The target was a nuclear transport factor 2 family protein from Deinococcus.

Target sequence: MIEQLIQVYFDGLYTSDPQKLSRVFHPQAHYITPSQGDFLQLSLQAYLQRVSQRTSLEGSGFIRTDHIEQIELLTEDTALAVVKCSLPGRHFTDLLALVKTEGRWTIVSKVFHWEPLPDSERMTP

Starting nanobody, numbered sequentially along the chain: QVQLQESGGGLVQPGGSLRLSCAASGSTISKYILGWYRQPPGKQREWVATILPNGNTFYADSVKGRFAISRDNAKNTVYLQMNDLKPEDTAVYYCNAGRVYYDSWGQGTQVTVSS

Predicted starting complex, target first:
Amino acid sequence: MIEQLIQVYFDGLYTSDPQKLSRVFHPQAHYITPSQGDFLQLSLQAYLQRVSQRTSLEGSGFIRTDHIEQIELLTEDTALAVVKCSLPGRHFTDLLALVKTEGRWTIVSKVFHWEPLPDSERMTP
Amino acid sequence: QVQLQESGGGLVQPGGSLRLSCAASGSTISKYILGWYRQPPGKQREWVATILPNGNTFYADSVKGRFAISRDNAKNTVYLQMNDLKPEDTAVYYCNAGRVYYDSWGQGTQVTVSS
């Protein structure tokens, strides 16, 4: 179920857990952002390496604001989702492309934009 | 549903080595995301290492170069080789095996690094 997959994705981001993220991404998935005016594209390997270098927010006092804006089933094996999430000082809008192979949904593309999150900066304990 | 059983924990001196094993039953592990976590005394459980079905491995910075995760699909077992152990490696070590929606945890095995 796509909603359950996205909850694992949110948990993986919040805890900075490469193993949780590995469960929801296709091995050939790409991470793409135009934020800061530069185009950045990473393989899944490179993306998970970046995640492994971040500290988990669990126990930090940071309040989660992640949620699903939209899920669109395009066919029985293709979908897209628009989701929102936050890390300290940044608010993210993610466009996720999903495919179903061998009876299982995975994310094949994460395209996102981030922007400053002033309230999070002021409310971080 | 996969069931997991860790073994190989114990007491070891600083600089020593241990090999943890995690035997799986109820399902084959070849398509699972496999990993190790640890919970130091009085702290939250933290990620240690992951091995993907394609063989790629990832490590927490605190263990890189000292720990090695591996899998033996024929024995349905995942391993954590721990070398150059330090007192800060003292923790209960947990095996985790996951697919997209579900994961399973072992019961944990204690590793204590002390002189």
């Amino acid at each position: 179920m796509i909603e359950q997959l996205i909850q694992v994705y949110f948990d993986g981001l919040y805890t900075s857990d490469p193993q949780k993220l590995s469960r929801v991404f296709h091995p050939q998935a790409h991470y793409i952002t135009p934020s800061q005016g530069d185009f950045l594209q990473l393989s899944l390997q490179a993306y998970l390496q970046r995640v492994s270098q971040r500290t988990s927010l669990e126990g930090s006092g940071f309040i989660r604001t992640d949620h699903i804006e939209q899920i669109e089933l395009l066919t029985e094996d293709t979908a897209l989702a628009v989701v929102k999430c936050s890390l300290p000082g940044r608010h993210f809008t993610d466009l996720l492309a999903l495919v179903k192979t061998e009876g299982r949904w995975t994310i094949v593309s994460k395209v996102f934009h981030w922007e400053p999150l002033p309230d999070s900066e002021r409310m971080t304990p | 549903q996969v069931q997991l059983q860790e073994s190989g924990g114990g007491l070891v001196q600083p600089g020593g080595s241990l090999r943890l094993s995690c035997a799986a039953s109820g399902s084959t592990i070849s398509k699972y995301i496999l990993g190790w976590y640890r919970q130091p005394p009085g702290k939250q459980r933290e990620w240690v290492a992951t091995i993907l079905p394609n063989g790629n491995t990832f490590y927490a910075d605190s263990v890189k170069g000292r720990f090695a995760i591996s899998r033996d699909n024929a024995k349905n077992t995942v391993y954590l080789q721990m070398n150059d152990l330090k007192p800060e490696d003292t923790a209960v070590y947990y095996c985790n095996a996951g697919r997209v929606y579900y994961d399973s945890w072992g019961q944990g095995t204690q590793v204590t690094v002390s002189s």

All structures and binding outcomes here were computed predictions, and none was measured in an experiment.

Step 1 made V100→S and D103→F in the nanobody's CDR3, and the variant, set against the start, was a far weaker predicted binder. V100 had rested on target L5, and D103 had formed a salt bridge with target R23. The variant could not be placed reliably on the target. Losing either the hydrophobic contact or the charge pair could have been responsible. The start remained the working design.

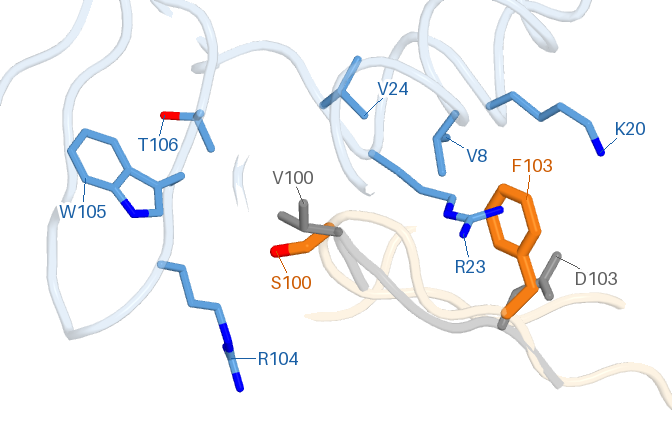
V100→S and D103→F overlaid on the earlier pose near target R23 and V24, with old side chains gray, new ones orange and target residues blue. Here and below, any dashes link polar atoms that lie close in one sampled model; the description keeps to bonds found in a majority of the models.

Step 2 paired F58→L in CDR2 with D103→S, and predicted affinity went down sharply. The F58 ring had lain against target Q45 and L48, and no dependable complex emerged for the variant. Both steps had removed the carboxylate facing target R23, which suggested that it mattered, although neither isolated it.

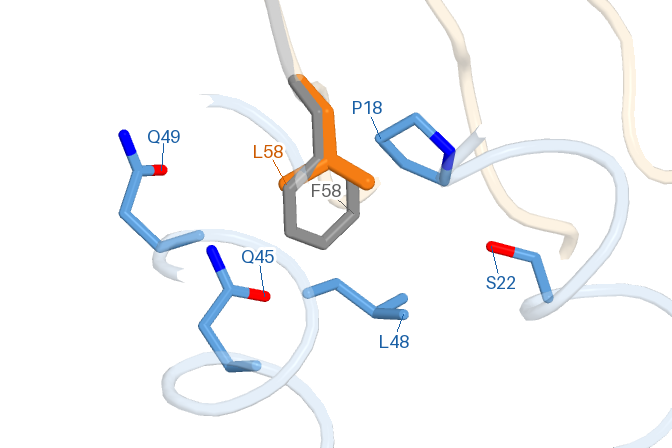
F58→L overlaid on the earlier pose near target Q45 and L48.

With V100→L and Y102→S in step 3, affinity was expected to stay about the same. Leucine kept the contact with target L5, reached target V24 and gained a backbone hydrogen bond to target R23, without evident benefit. Binder position 102 only grazed that arginine before and after. Neither mutation was kept from this step.

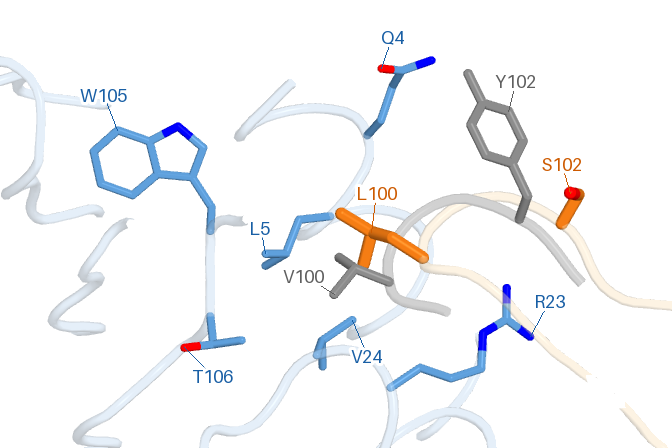
V100→L and Y102→S beside target L5, R23 and V24.

Step 4 introduced I33→Q and G35→Y in CDR1, giving a much weaker modelled binder than the working design. I33 had packed against target Q19 and R23, while the G35 backbone had hydrogen-bonded to target Q19. The variant's placement was uncertain. A tyrosine may have had no room so near the glutamine, though the polar replacement for isoleucine could also have contributed.

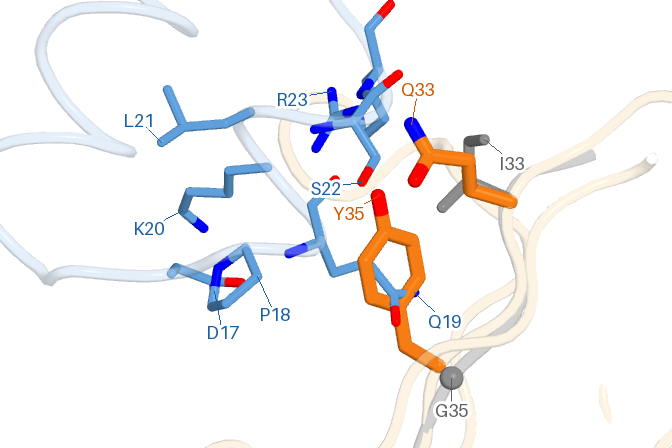
I33→Q and G35→Y overlaid on the earlier pose near target Q19 and R23.

Step 5 combined L34→S in CDR1 with Y59→T in CDR2, and predicted affinity went up. Old and new residues alike only brushed the target, at Q19 and S52 respectively, so their own contacts did not explain the gain. Elsewhere, N96 and the backbones of I33 and G98 gained hydrogen bonds to target R23, while the R99 backbone lost its bond to that residue and V100 left target L5. Both mutations entered the working design.

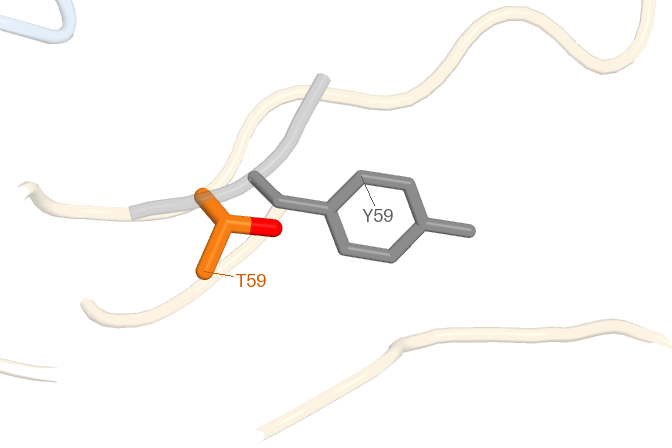
Y59→T, with no target residue near enough to be drawn.

With N56→S in CDR2 and Y102→S in step 6, affinity was expected to increase. N56 had both packed against and hydrogen-bonded to target Q45, and the shorter serine kept just the bond. Binder position 102 had no steady target contact in either form. The contacts offered no clear cause, and the two mutations were carried forward together.

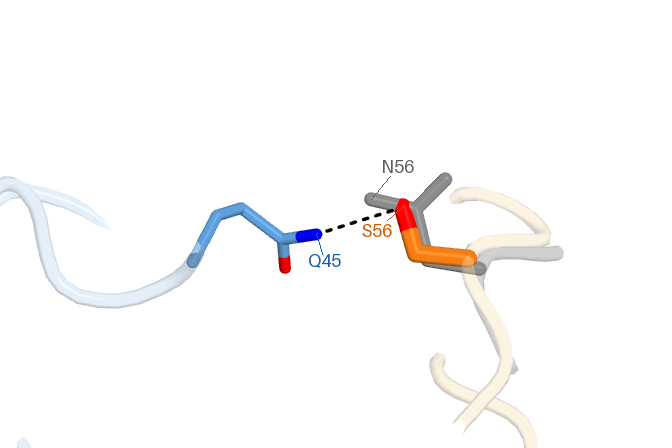
N56→S beside target Q45.

Step 7 made S56→Y and G98→S, and the variant was a weaker predicted binder than the working design. Y56 kept the hydrogen bond to target Q45 and added packing. S98 pressed against target R23 where glycine had made a backbone hydrogen bond. I33 and N96 also lost their bonds to that arginine, which bonded to the R99 and V100 backbones instead, and V100 left target V8. The added side chain at 98 may have disturbed the arginine's fit.

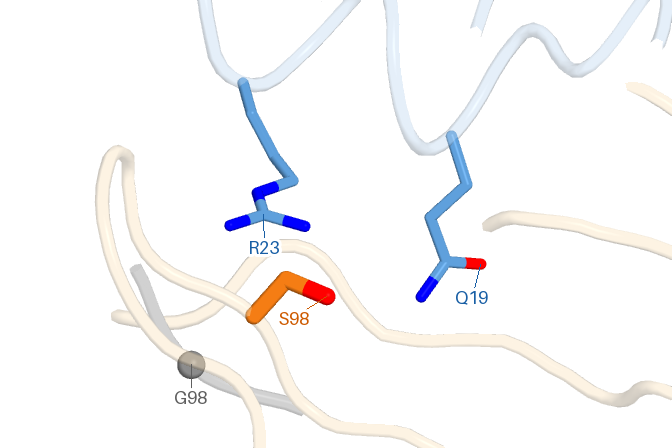
G98→S beside target Q19 and R23.

Step 8 tried R99→D and V100→R, and computed affinity fell. R99 had sat against the like-charged target R104, whereas D99 formed a salt bridge with it and a backbone bond to target R23. V100, which in this working design touched target L5, V8 and R23, gave way to an arginine lying against target R104 and T106. Y101 gained contacts with target R104 and W105, but I33, N96 and G98 lost their hydrogen bonds to target R23. The rearrangement apparently cost more than the new charge pair returned.

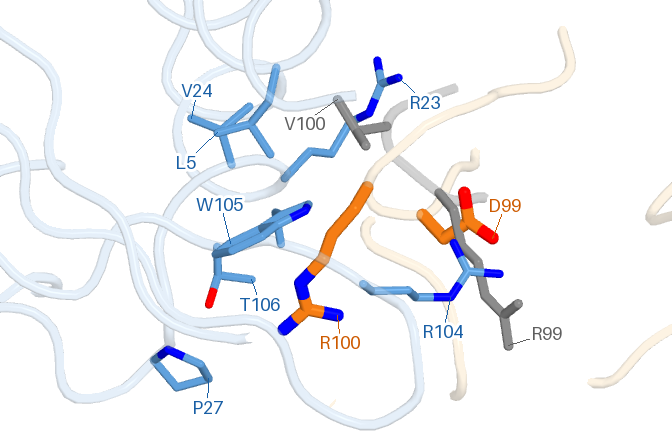
R99→D and V100→R near target R23, R104 and T106.

With V100→G alone in step 9, affinity was expected to rise. The valine's packing against target L5, V8 and R23 was replaced by hydrogen bonds from the glycine backbone to target R23, including a backbone-to-backbone bond. The Y101 backbone also bonded to the arginine and D103 packed against it, while I33, N96 and G98 gave up their bonds to it. Glycine's small size and flexibility probably let the loop's main chain approach more closely. The mutation joined the working design.

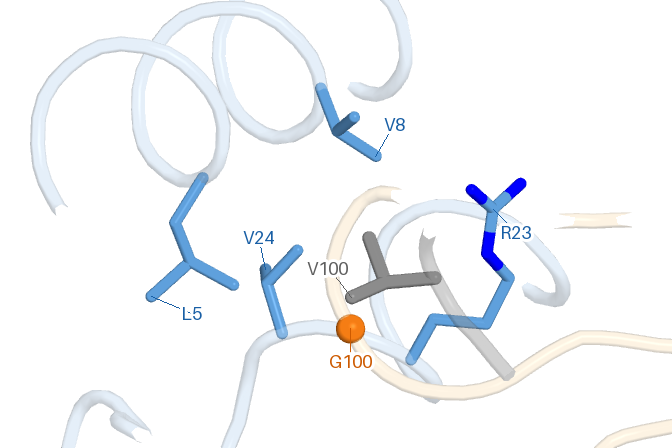
V100→G beside target L5, V8 and R23.

Step 10 brought G35→L together with Y101→V, yielding a far weaker predicted binder than the working design. G35 had supplied a backbone bond to target Q19, and Y101 had covered target M1 and Q4 while bonding to target R23. No trustworthy pose was found. Leucine may have crowded the glutamine, and valine may have been too short to replace the ring.

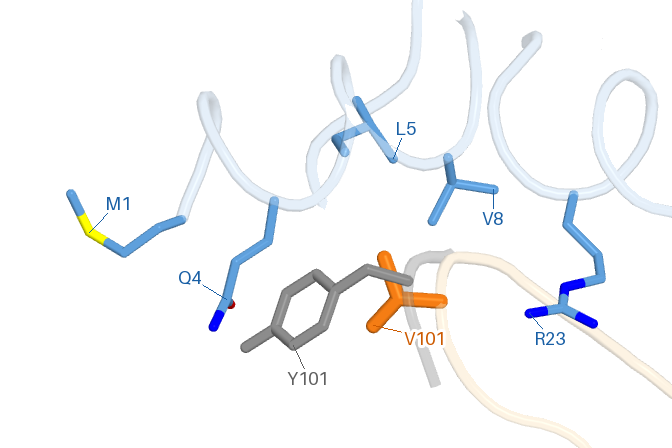
Y101→V near target M1, Q4 and R23.

Step 11 made the reversion S34→L along with G98→A, and modelled affinity went down. Binder position 34 still scarcely met target Q19, but alanine packed against target R23, which glycine had only skimmed. Y101 gained contact with target L5, while N96 lost its backbone bond to target Q19 and G100 its backbone-to-backbone bond with target R23. Even a methyl group at 98 may have hindered the loop, although the reversion could equally have been responsible.

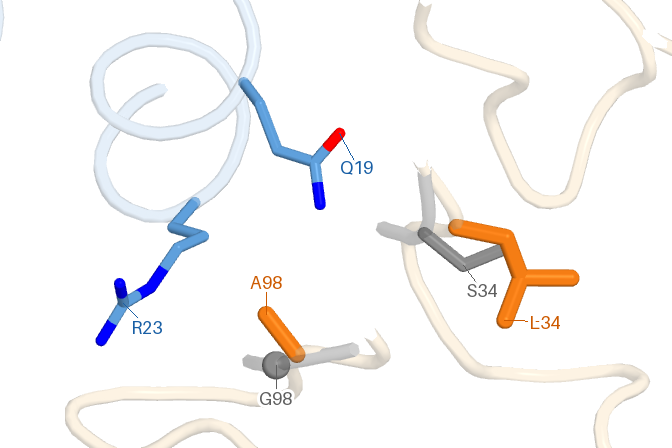
S34→L and G98→A beside target Q19 and R23.

With T50→S in CDR2 and G98→D in step 12, affinity was expected to decrease greatly. T50 had both hydrogen-bonded to and packed against target Q19, and serine retained the hydroxyl but lacked the methyl group. Aspartate might in principle have paired with target R23, but the complex was too uncertain to show this or to separate the two effects.

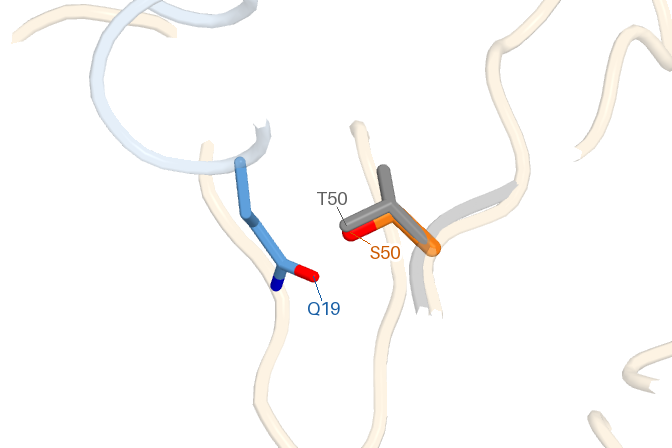
T50→S overlaid on the earlier pose beside target Q19.

Step 13 combined I33→E with G98→Y, and the variant was computed to be a much weaker binder than the working design. I33 had spanned target Q19, S22 and R23, with G98 at the edge of the same arginine. The new contacts could not be read with confidence. Either a charge in place of nonpolar packing or a ring in place of glycine may have spoiled the fit against this helix.

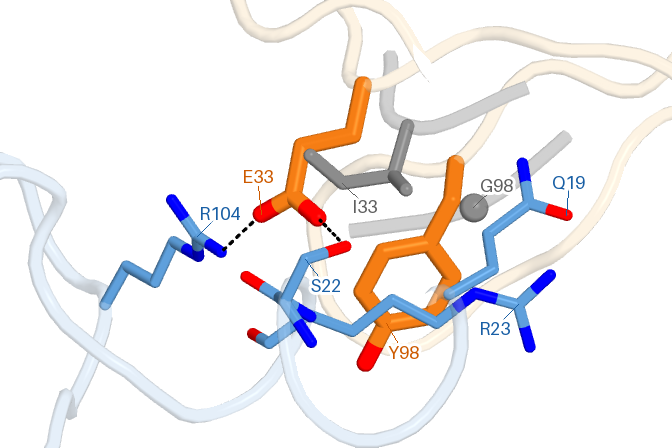
I33→E and G98→Y near target Q19, S22 and R23.

Step 14 tested G35→P and G100→Y, and predicted affinity dropped steeply. The two glycines had bonded through their backbones to target Q19 and R23 respectively, and the variant had no reliable placement. Proline's rigid backbone and missing amide hydrogen, or tyrosine's bulk, could have prevented those close approaches.

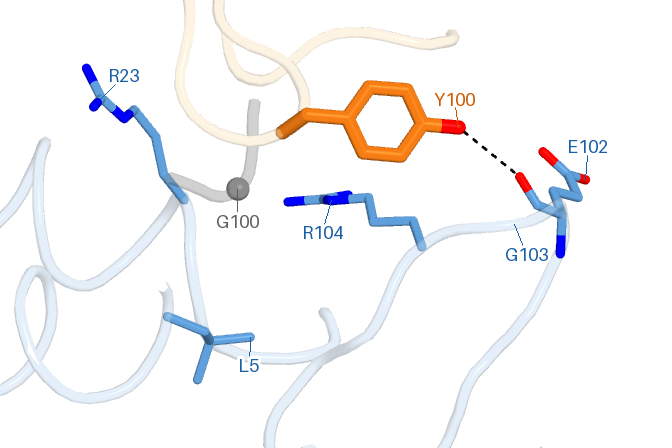
G100→Y near target L5, R23 and R104.

With N96→L alone in step 15, affinity was expected to fall a long way. This CDR3 asparagine had hydrogen-bonded to target Q19 through both side chain and backbone, whereas leucine merely lay against it. G35 lost its bond to the glutamine, I33 traded packing on it for a backbone bond, and G100 lost its backbone-to-backbone bond with target R23. Since leucine was of similar size, the polar amide was probably what this site needed.

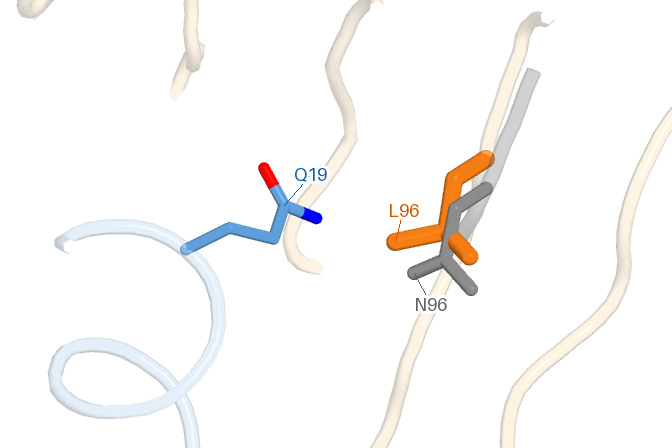
N96→L beside target Q19.

Step 16 paired S34→L with S102→D, producing a far weaker predicted binder than the working design. Binder position 34 stayed at the fringe of target Q19, while D102 gained a backbone bond to target R23, which serine had hardly touched. G35 lost its backbone bond to target Q19 and I33 gained one. These modest shifts did not explain so large a drop.

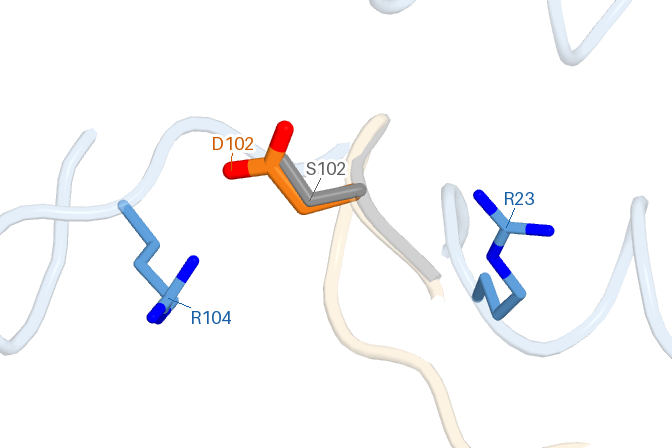
S102→D near target R23 and R104.

The best design overall was the working design from step 9, carrying L34→S, N56→S, Y59→T, V100→G and Y102→S. It was predicted to bind far better than the start, with a confidently modelled interface.

Final sequence: QVQLQESGGGLVQPGGSLRLSCAASGSTISKYISGWYRQPPGKQREWVATILPNGSTFTADSVKGRFAISRDNAKNTVYLQMNDLKPEDTAVYYCNAGRGYSDSWGQGTQVTVSS

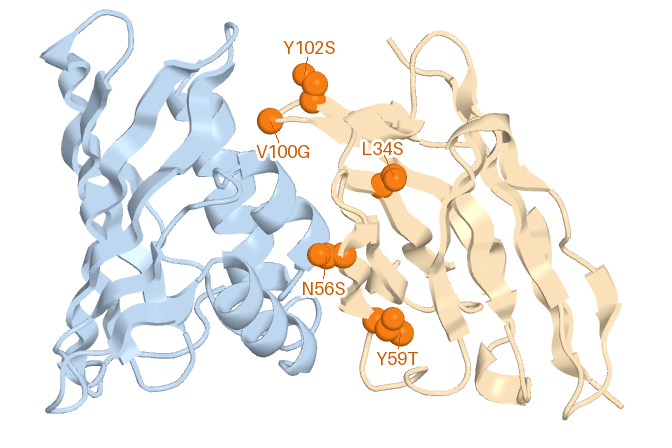
The whole final complex, with the target pale blue, the binder pale orange and side chains that differ from the start as orange spheres.

The predictions favored a binder built around target Q19 and R23. The glutamine was held by hydrogen bonds from the binder's N96 amide, T50 hydroxyl and G35 backbone. The arginine was met by the G100 and Y101 backbones and by acidic D103, with nonpolar I33 lying across both target residues. Binder aromatics surrounded this center: Y37 on target D17 and Q19, W47 on target D17, P18 and S52, F58 on target Q45, L48 and Q49, and Y101 on target M1 and Q4.

The clearest predicted preferences, from single mutations, were asparagine over leucine at binder position 96 and glycine over valine at 100. Paired mutations gave less certain support for small polar residues at 34, 56, 59 and 102. With the same caution, the predictions favored avoiding any replacement of G35 or G98, polar substitutes for I33, loss of the D103 charge and a return to leucine at 34. No variant with an extra acidic residue near target R23 or R104 improved predicted binding.